Target, a NIL domain-containing protein from Cyanophyceae (possibly one domain of it): MSSDTATTELRIRLCIPEPRRNEPIIYTLITEYQLQVNIAAATMGANGIGEGWFDLSLAGPSERIEEAIAYLRTNGLEVWTESEPTDW

Starting binder, a nanobody numbered sequentially along its chain: QVQLVESGGGLVQPGGRLRLSCAASGFTSPPYLMQWYRQSPGTERELVAAIIIGNGKTDYGDSVKGRFTISRDNAKTTVYLEMNSLKPEDTATYYCSALHNLRFYWGRGTQVTVSS

Computed backbone of the complex, before any changes:
């Protein structure tokens, strides 16, 4: 049996650049990948100018979470997880 | 135990070609996604290319589309980046990354320098 039917949770940090802030990125995670998404923290520039940073908790089957991360990464969005270095 | 080892970087003239390799070892099963990122000093890392290992689907950063090609070997343990028509702005450290069991793994990087 596959572990992809078990629900797991992953924290990610997502950057949404200013030109893309009208795109329904979080909606896509919920609707296309059927994930529960909690916004644990968000940081925006002064007066909404500049990029937004979002600490998201993604909950669902591991395969769906991996598909969602691949979606973000293959669509030019900056995403980090706790297992990644913050600098090189 | 898990390792990603990049190779193939070097110095090349504009218009030149390079092929980067990333050898993955220590994984219990093939990673879901493997990627190439690059970073120049003082800048943020930039996605170059990505491949979904299981089905071979690829994607590319806009600045390299049409010039770079990501591929995988049959054993699904090595990915390649074929870089053609290199430009000075392609100068960067190139990092291999893999997604496996919800964890991202990163290599130490390989330097590519395109001198004008």
């Amino acid at each position: 049996m596959s572990s992809d039917t078990a629900t797991t949770e992953l924290r990610i940090r997502l950057c949404i650049p200013e030109p893309r802030r009208n795109e329904p990125i979080i909606y896509t995670l919920i609707t296309e990948y059927q994930l529960q998404v909690n916004i644990a923290a968000a940081t925006m520039g002064a007066n909404g100018i500049g990029e937004g940073w979002f600490d998201l908790s993604l909950a669902g089957p591991s395969e769906r979470i991996e598909e969602a991360i691949a979606y973000l990464r293959t669509n030019g969005l900056e995403v980090w997880t706790e297992s990644e270095p913050t600098d090189w | 135990q898990v390792q990603l080892v990049e190779s193939g970087g070097g110095l090349v003239q504009p218009g030149g070609r390079l092929r980067l390799s990333c050898a993955a070892s220590g994984f219990t099963s093939p990673p879901y996604l493997m990627q190439w990122y690059r970073q120049s000093p003082g800048t943020e890392r930039e996605l170059v290319a990505a491949i979904i290992i299981g089905n071979g689907k690829t994607d590319y950063g806009d600045s390299v589309k049409g010039r770079f090609t990501i591929s995988r070997d049959n054993a699904k343990t090595t990915v390649y980046l074929e870089m053609n028509s290199l430009k000075p702005e392609d100068t960067a450290t190139y990092y291999c990354s893999a997604l496996h069991n919800l964890r991202f793994y990163w290599g130490r990087g390989t330097q590519v320098t395109v001198s004008s």

The site centres on a target helix running from S62 to T74, with the following loop and neighbouring strands. The helix presents acidic E63, E66 and E67, nonpolar I65, I69 and A70, and basic R73. The nanobody initially lays CDR1 and CDR3 against it, reaches target T74 with CDR2, and rests its framework on target W80 and the C-terminal tail. Every structure and every effect on binding described here comes from computation, not experiment. Each mutant is built on the best design so far, the incumbent, and compared with it.

The first mutant combines L33F in CDR1 with L99H and F104Y in CDR3, and ranks worse. In the starting design, L33 touches target A70, L99 lies against target E66 and I69, and F104 covers target R73, T81 and E84. All the replacements add bulk or polarity, but the mutant cannot be placed reliably, so the cause remains open.

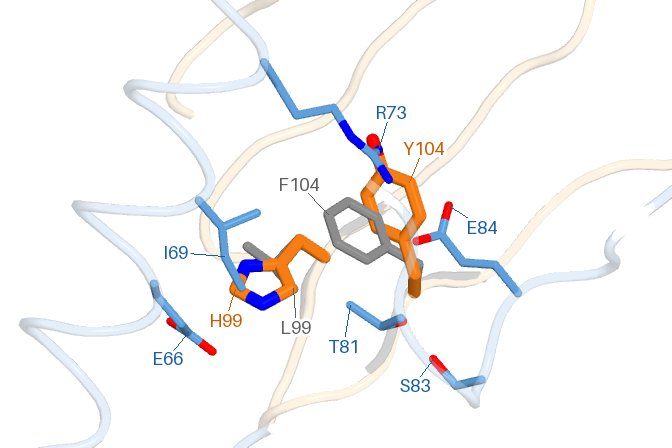
F104Y and L99H overlaid on the earlier pose near target E66, I69, R73 and T81, with old side chains gray, new ones orange and target residues blue. Here and below, any dashes link polar atoms that lie close in one sampled model; the discussion ignores those that don't recur across predictions.

With D59L and L99F, the predicted effect is negative. CDR2 residue 59 trades a carboxylate beside target T74 for a hydrocarbon, while 99 brings a rigid ring to where leucine meets the helix. No dependable pose emerges to separate their effects.

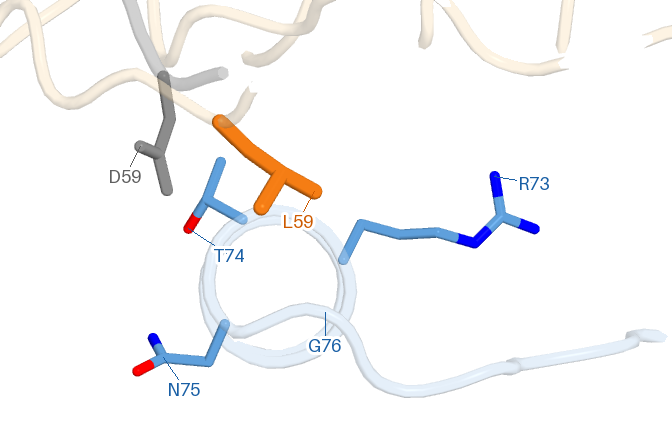
D59L beside target R73, T74, N75 and G76.

Pairing D59S with F104E raises computed binding. Serine keeps the contact with target T74. At 104, where phenylalanine only lay against target R73, glutamate forms a salt bridge with it, still touches target T81, and makes a backbone hydrogen bond with target S83. Charge pairing is a plausible source of the gain, although neither mutation is tested alone. Both enter the incumbent.

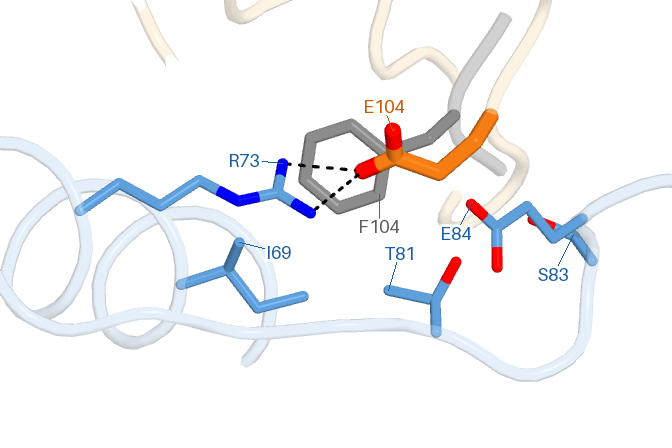
F104E among target R73, T81, S83 and E84.

L99S alone is predicted to be severely damaging. Leucine covers target I69 and the side of E66, whereas serine is short and polar, and the model no longer settles on a binding mode. This patch of helix appears to need nonpolar cover.

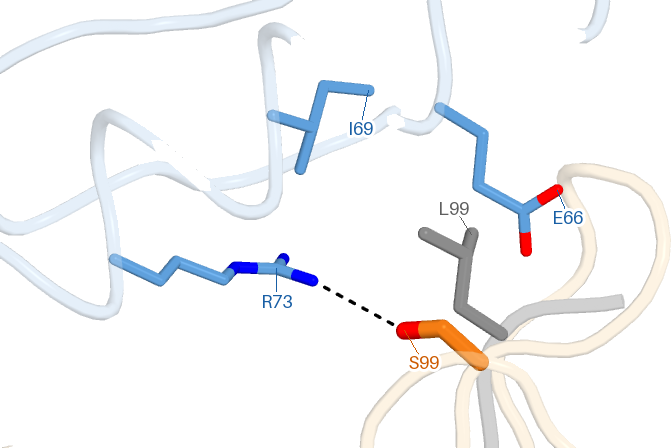
L99S facing target E66, I69 and R73.

Predicted affinity falls steeply with Y32T, L33D and L102P, and the pose becomes uncertain. In the incumbent, CDR1 residue Y32 spans target E66, E67 and A70, while CDR3 residue L102 sits against target S62, I65 and E66 and makes a backbone hydrogen bond to E66. Proline has no amide hydrogen to donate, threonine covers less than tyrosine, and aspartate brings negative charge toward an acidic helix. Any of these could contribute.

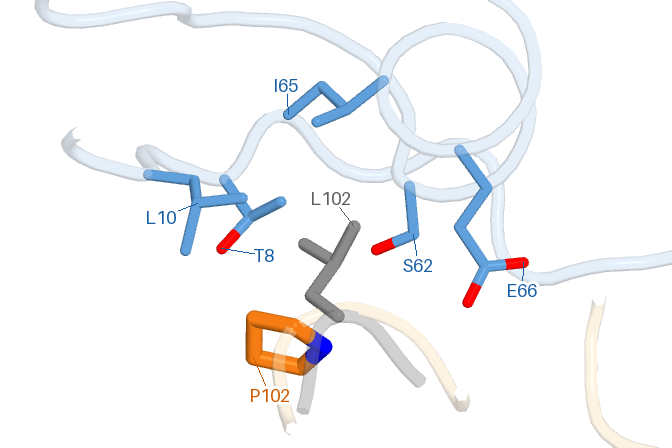
L102P overlaid on the earlier pose, near target L10, S62, I65 and E66.

The mutant carrying L33N, Q35W and L102G ranks far worse. Glycine removes the side chain that meets target I65, asparagine puts a polar group by target A70, and a large indole replaces the CDR1 glutamine that hydrogen-bonds to target R73. With no trustworthy structure, these liabilities cannot be weighed against each other.

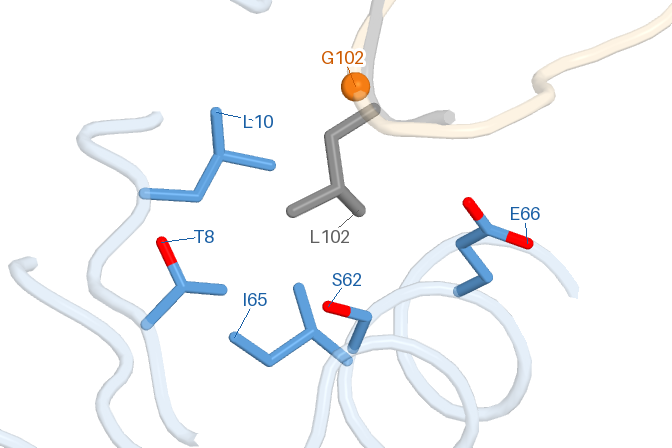
L102G opposite target L10, S62, I65 and E66.

R103K, in CDR3, leaves computed binding essentially unchanged. Arginine and lysine both merely graze target S83, so exchanging one positive side chain for another seems to matter little here. The incumbent stays.

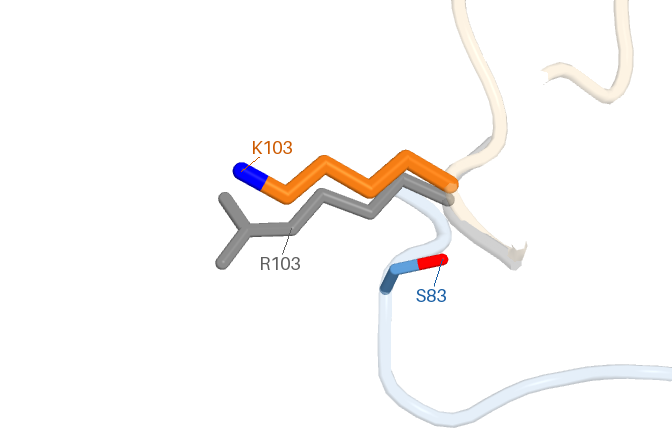
R103K near target S83.

When R103K is joined by Y32K and L33G, predicted affinity rises sharply. Tyrosine 32 lay on the acidic part of the helix without a complementary charge; lysine stays against target E66 and E67 and forms salt bridges with target E63 and E67. G33 only brushes target A70, and K103 has no persistent partner. Elsewhere, binder A50 now meets target R73 and T74, binder E104 hydrogen-bonds to target T81, and binder E44 no longer sits near the like charge of target E78.

Since R103K was neutral alone, the gain probably lies in CDR1. Lysine offers the clearest chemistry, but glycine may also help by letting the nanobody settle differently. All three mutations are carried forward.

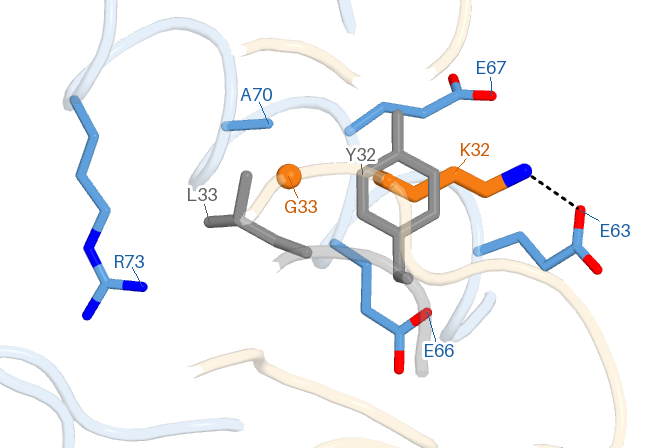
Y32K and L33G along target E63, E66, E67 and A70.

Together, Q35R, S59P and L102V have a strongly negative predicted effect, and no convincing complex is found. Arginine puts a positive charge where Q35 touches target R73. Proline removes the serine that hydrogen-bonds to the backbone of that same arginine. Valine, though nonpolar, is shorter than L102, which now reaches target L10 as well as I65. The blame cannot be divided.

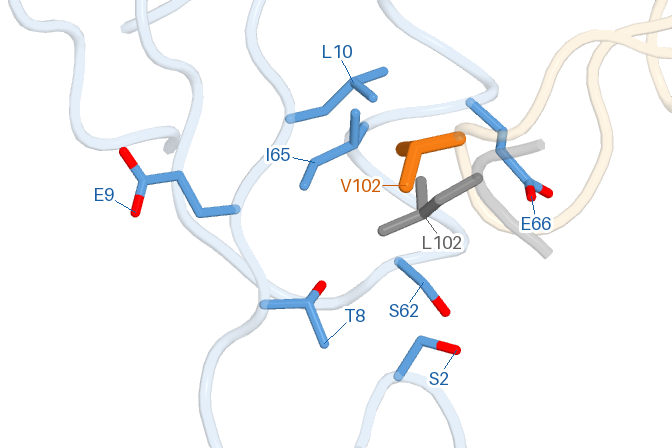
L102V overlaid on the earlier pose, near target T8, L10, I65 and E66.

The CDR2 mutations A50H, I52K and T58A lower computed binding. Histidine adds a contact with target A70 and a hydrogen bond to target T74, while position 58 remains peripheral. K52 gains a salt bridge with target E67 but gives up isoleucine's contacts with target A70 and T74, and binder K32 loses some contact with target E63. The new polar interactions may not repay the lost nonpolar fit.

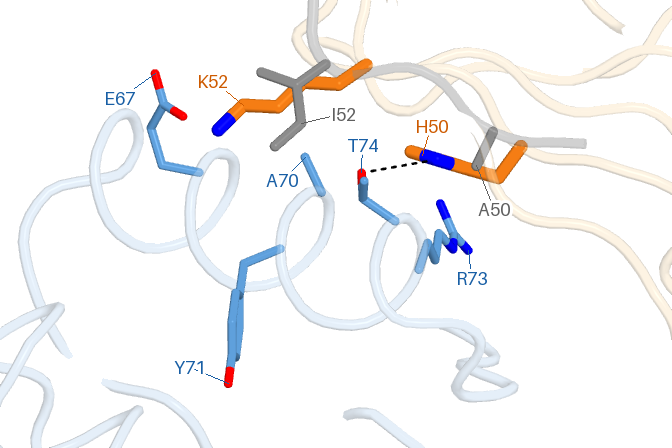
A50H and I52K near target E67, A70, R73 and T74.

Q35A ranks worse. Glutamine rests against target R73, but alanine makes no lasting contact, and framework W106 also loses its contact with target W80. The longer side chain seems to support this part of the interface.

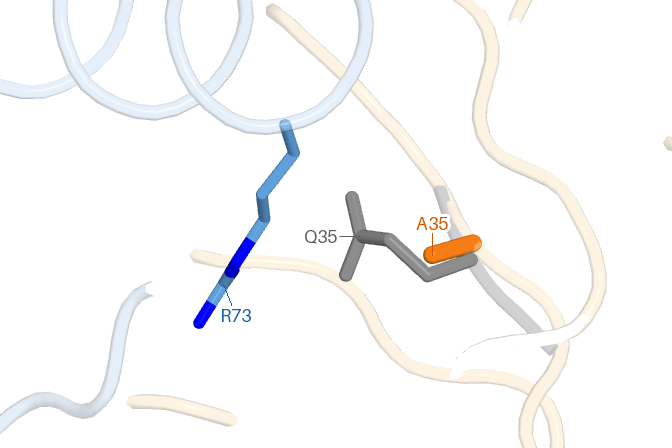
Q35A opposite target R73.

A50T with S59Y is predicted to be tolerated, with no clear gain. Threonine keeps alanine's contacts with target R73 and T74. Tyrosine gives up serine's hydrogen bond to the target R73 backbone but lies against target T74 and G76, perhaps an even exchange. Neither is retained.

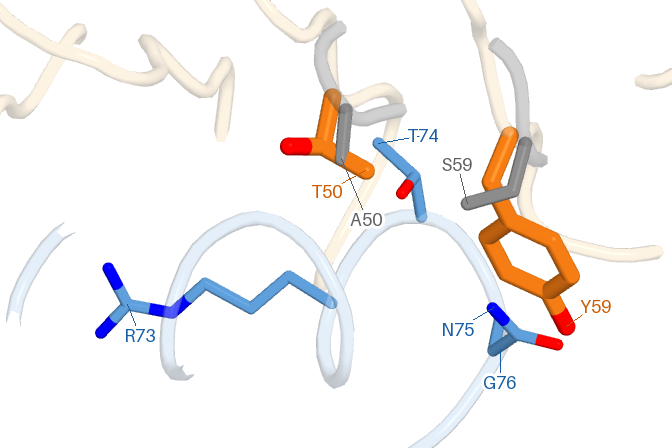
S59Y and A50T beside target R73, T74 and G76.

S59D, which restores the starting residue, is predicted to be advantageous. Aspartate still touches target T74, but hydrogen-bonds to the backbone of target G76 instead of R73. Binder K57 gains a hydrogen bond to the target T74 backbone, although binder A50 loses touch with T74. A carboxylate appears well suited to the loop backbone just beyond the helix, and D59 joins the incumbent. The result also suggests that F104E drove the earlier gain it shared with D59S, though the surrounding sequence has since changed.

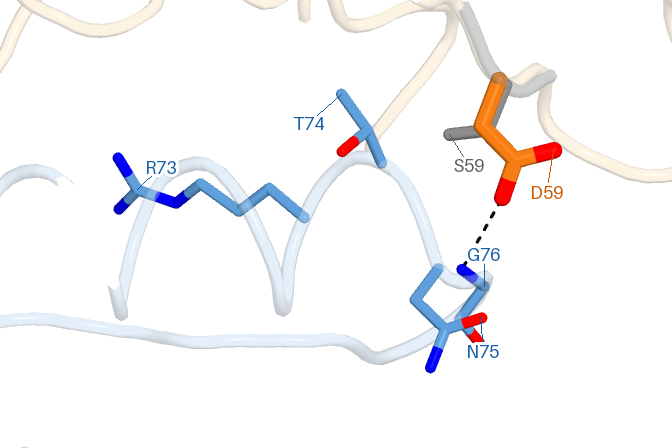
S59D next to target R73, T74, N75 and G76.

Computed binding drops a long way with K32Y, K103Q and E104F, and the nanobody's placement becomes unreliable. K103 has no regular partner to lose. The other mutations remove the salt bridges from K32 to target E63 and E67 and from E104 to target R73, so the result is consistent with those charge pairs being important.

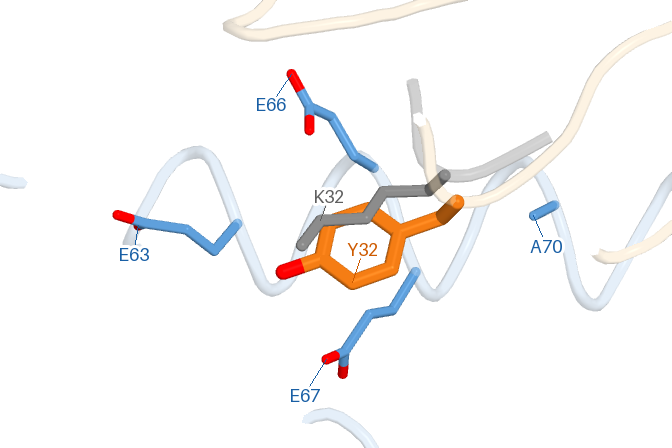
K32Y facing target E63, E66, E67 and A70.

G33S with L99Y ranks much worse. Serine makes firmer contact with target A70 than glycine does, and tyrosine keeps leucine's partners while extending to target L10 and T81. Around them, however, binder I52 leaves target A70, binder L102 leaves target I65, and binder N101 loses its backbone hydrogen bond to target E66. Binder K32 and H100 form new hydrogen bonds to that glutamate, apparently without compensating. The added bulk may be displacing well-fitted neighbours.

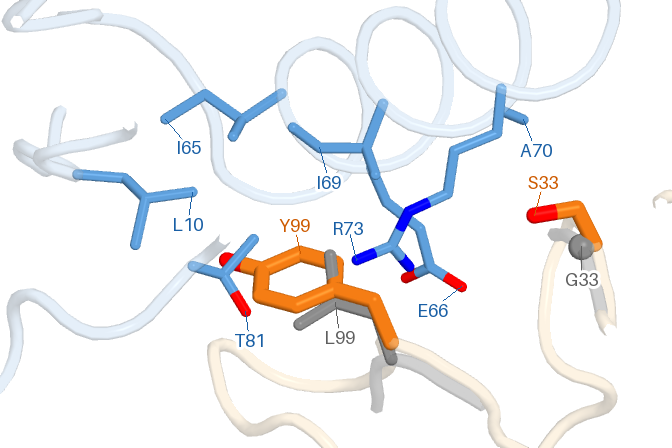
L99Y and G33S near target L10, I65, E66, I69 and A70.

For G33M, I52N and T58H, the predicted effect is negative. Methionine reaches target I69, A70 and R73, and binder Q35 gains a hydrogen bond to R73. Asparagine, however, only skims target A70 and T74, where isoleucine sat firmly, and H58 stays marginal. Binder K32 also loses its salt bridge with target E63, and binder K57 its hydrogen bond to the target T74 backbone. Filling the space at 33 may cost contacts elsewhere, but I52N could equally be responsible.

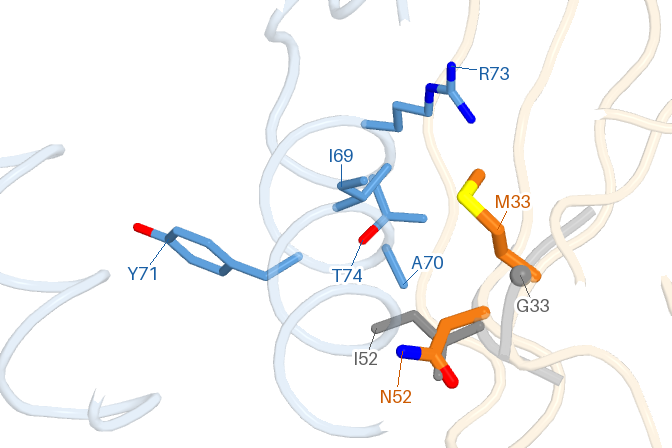
G33M and I52N against target I69, A70, R73 and T74.

I52L with L99Y is predicted to be highly damaging. L52 preserves the contacts with target A70 and T74. Y99 again extends to target L10 and T81, and binder H100 again engages target E66, while binder L102 loses target I65 and E66, including its backbone hydrogen bond. The same disturbance in both tyrosine mutants suggests that the ring disrupts the seating of CDR3.

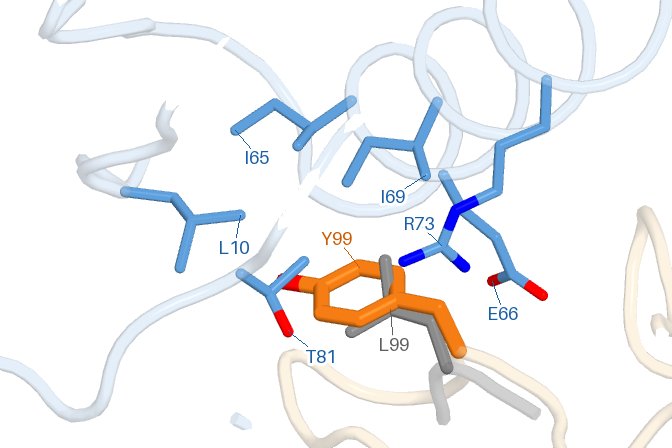
L99Y among target L10, I65, E66, I69 and T81.

With K57R, H100Y and E104F, predicted affinity falls. Arginine keeps lysine's interactions with target T74 and adds a hydrogen bond to target N75, while Y100, like histidine, hardly reaches target E66. F104 gives up the salt bridge with target R73 and the hydrogen bond to target T81, lying against target S83 and E84 instead. The framework gains contacts with target W88, while binder W106 leaves target W80. Loss of the charge pair is the likeliest explanation, although it is not isolated.

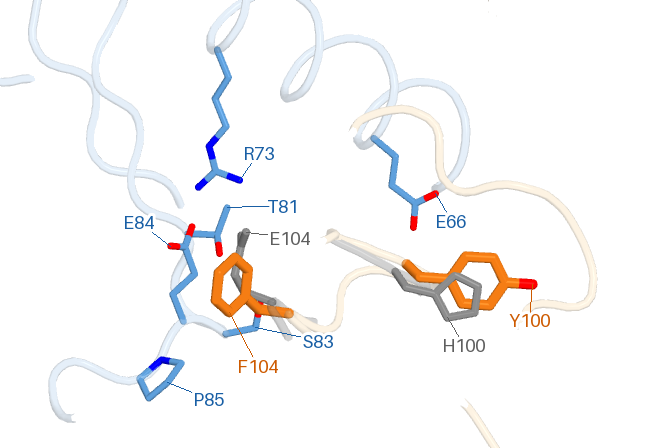
E104F and H100Y near target E66, R73, T81, S83 and E84.

The best design overall is the incumbent formed by S59D. It differs from the start by Y32K, L33G, R103K and F104E, ranks far better, and has a confidently predicted interface.

Final sequence: QVQLVESGGGLVQPGGRLRLSCAASGFTSPPKGMQWYRQSPGTERELVAAIIIGNGKTDYGDSVKGRFTISRDNAKTTVYLEMNSLKPEDTATYYCSALHNLKEYWGRGTQVTVSS

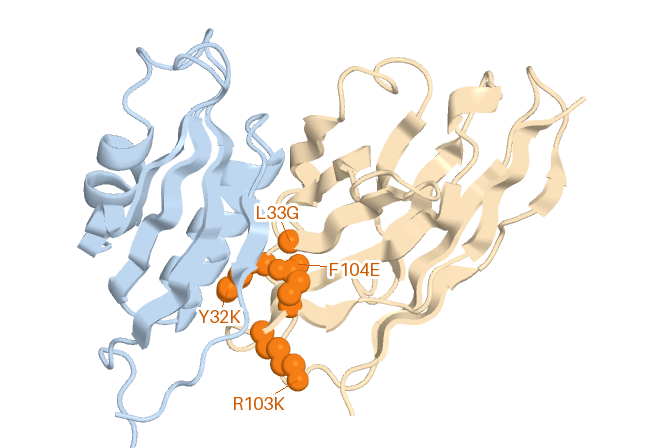
The final complex, with the target pale blue, the binder pale orange and side chains that differ from the start as orange spheres.

Against this target, the predictions favor a nonpolar centre flanked by complementary charges. The binder does best with lysine at 32 for target E63 and E67, and glutamate at 104 for target R73 and T81. Between them, leucine at 99 covers target I69, and leucine at 102 reaches target L10 and I65, with the CDR3 backbone hydrogen-bonding to target E66. Glutamine at 35 supports target R73, isoleucine at 52 covers target A70 and T74, and aspartate at 59, alongside K57, engages the backbone at the end of the helix. Framework Y37, R45 and W106 rest on target W80. Glycine at 33 belongs to the best combination, though its own contribution is unresolved.

The predictions disfavor serine or a ring at 99, and alanine at 35. On evidence from combined mutations only, they also discourage replacing L102, making 52 polar, or returning aromatic residues to 32 and 104. Extra contacts appear to offer little when they displace those already well matched to the helix.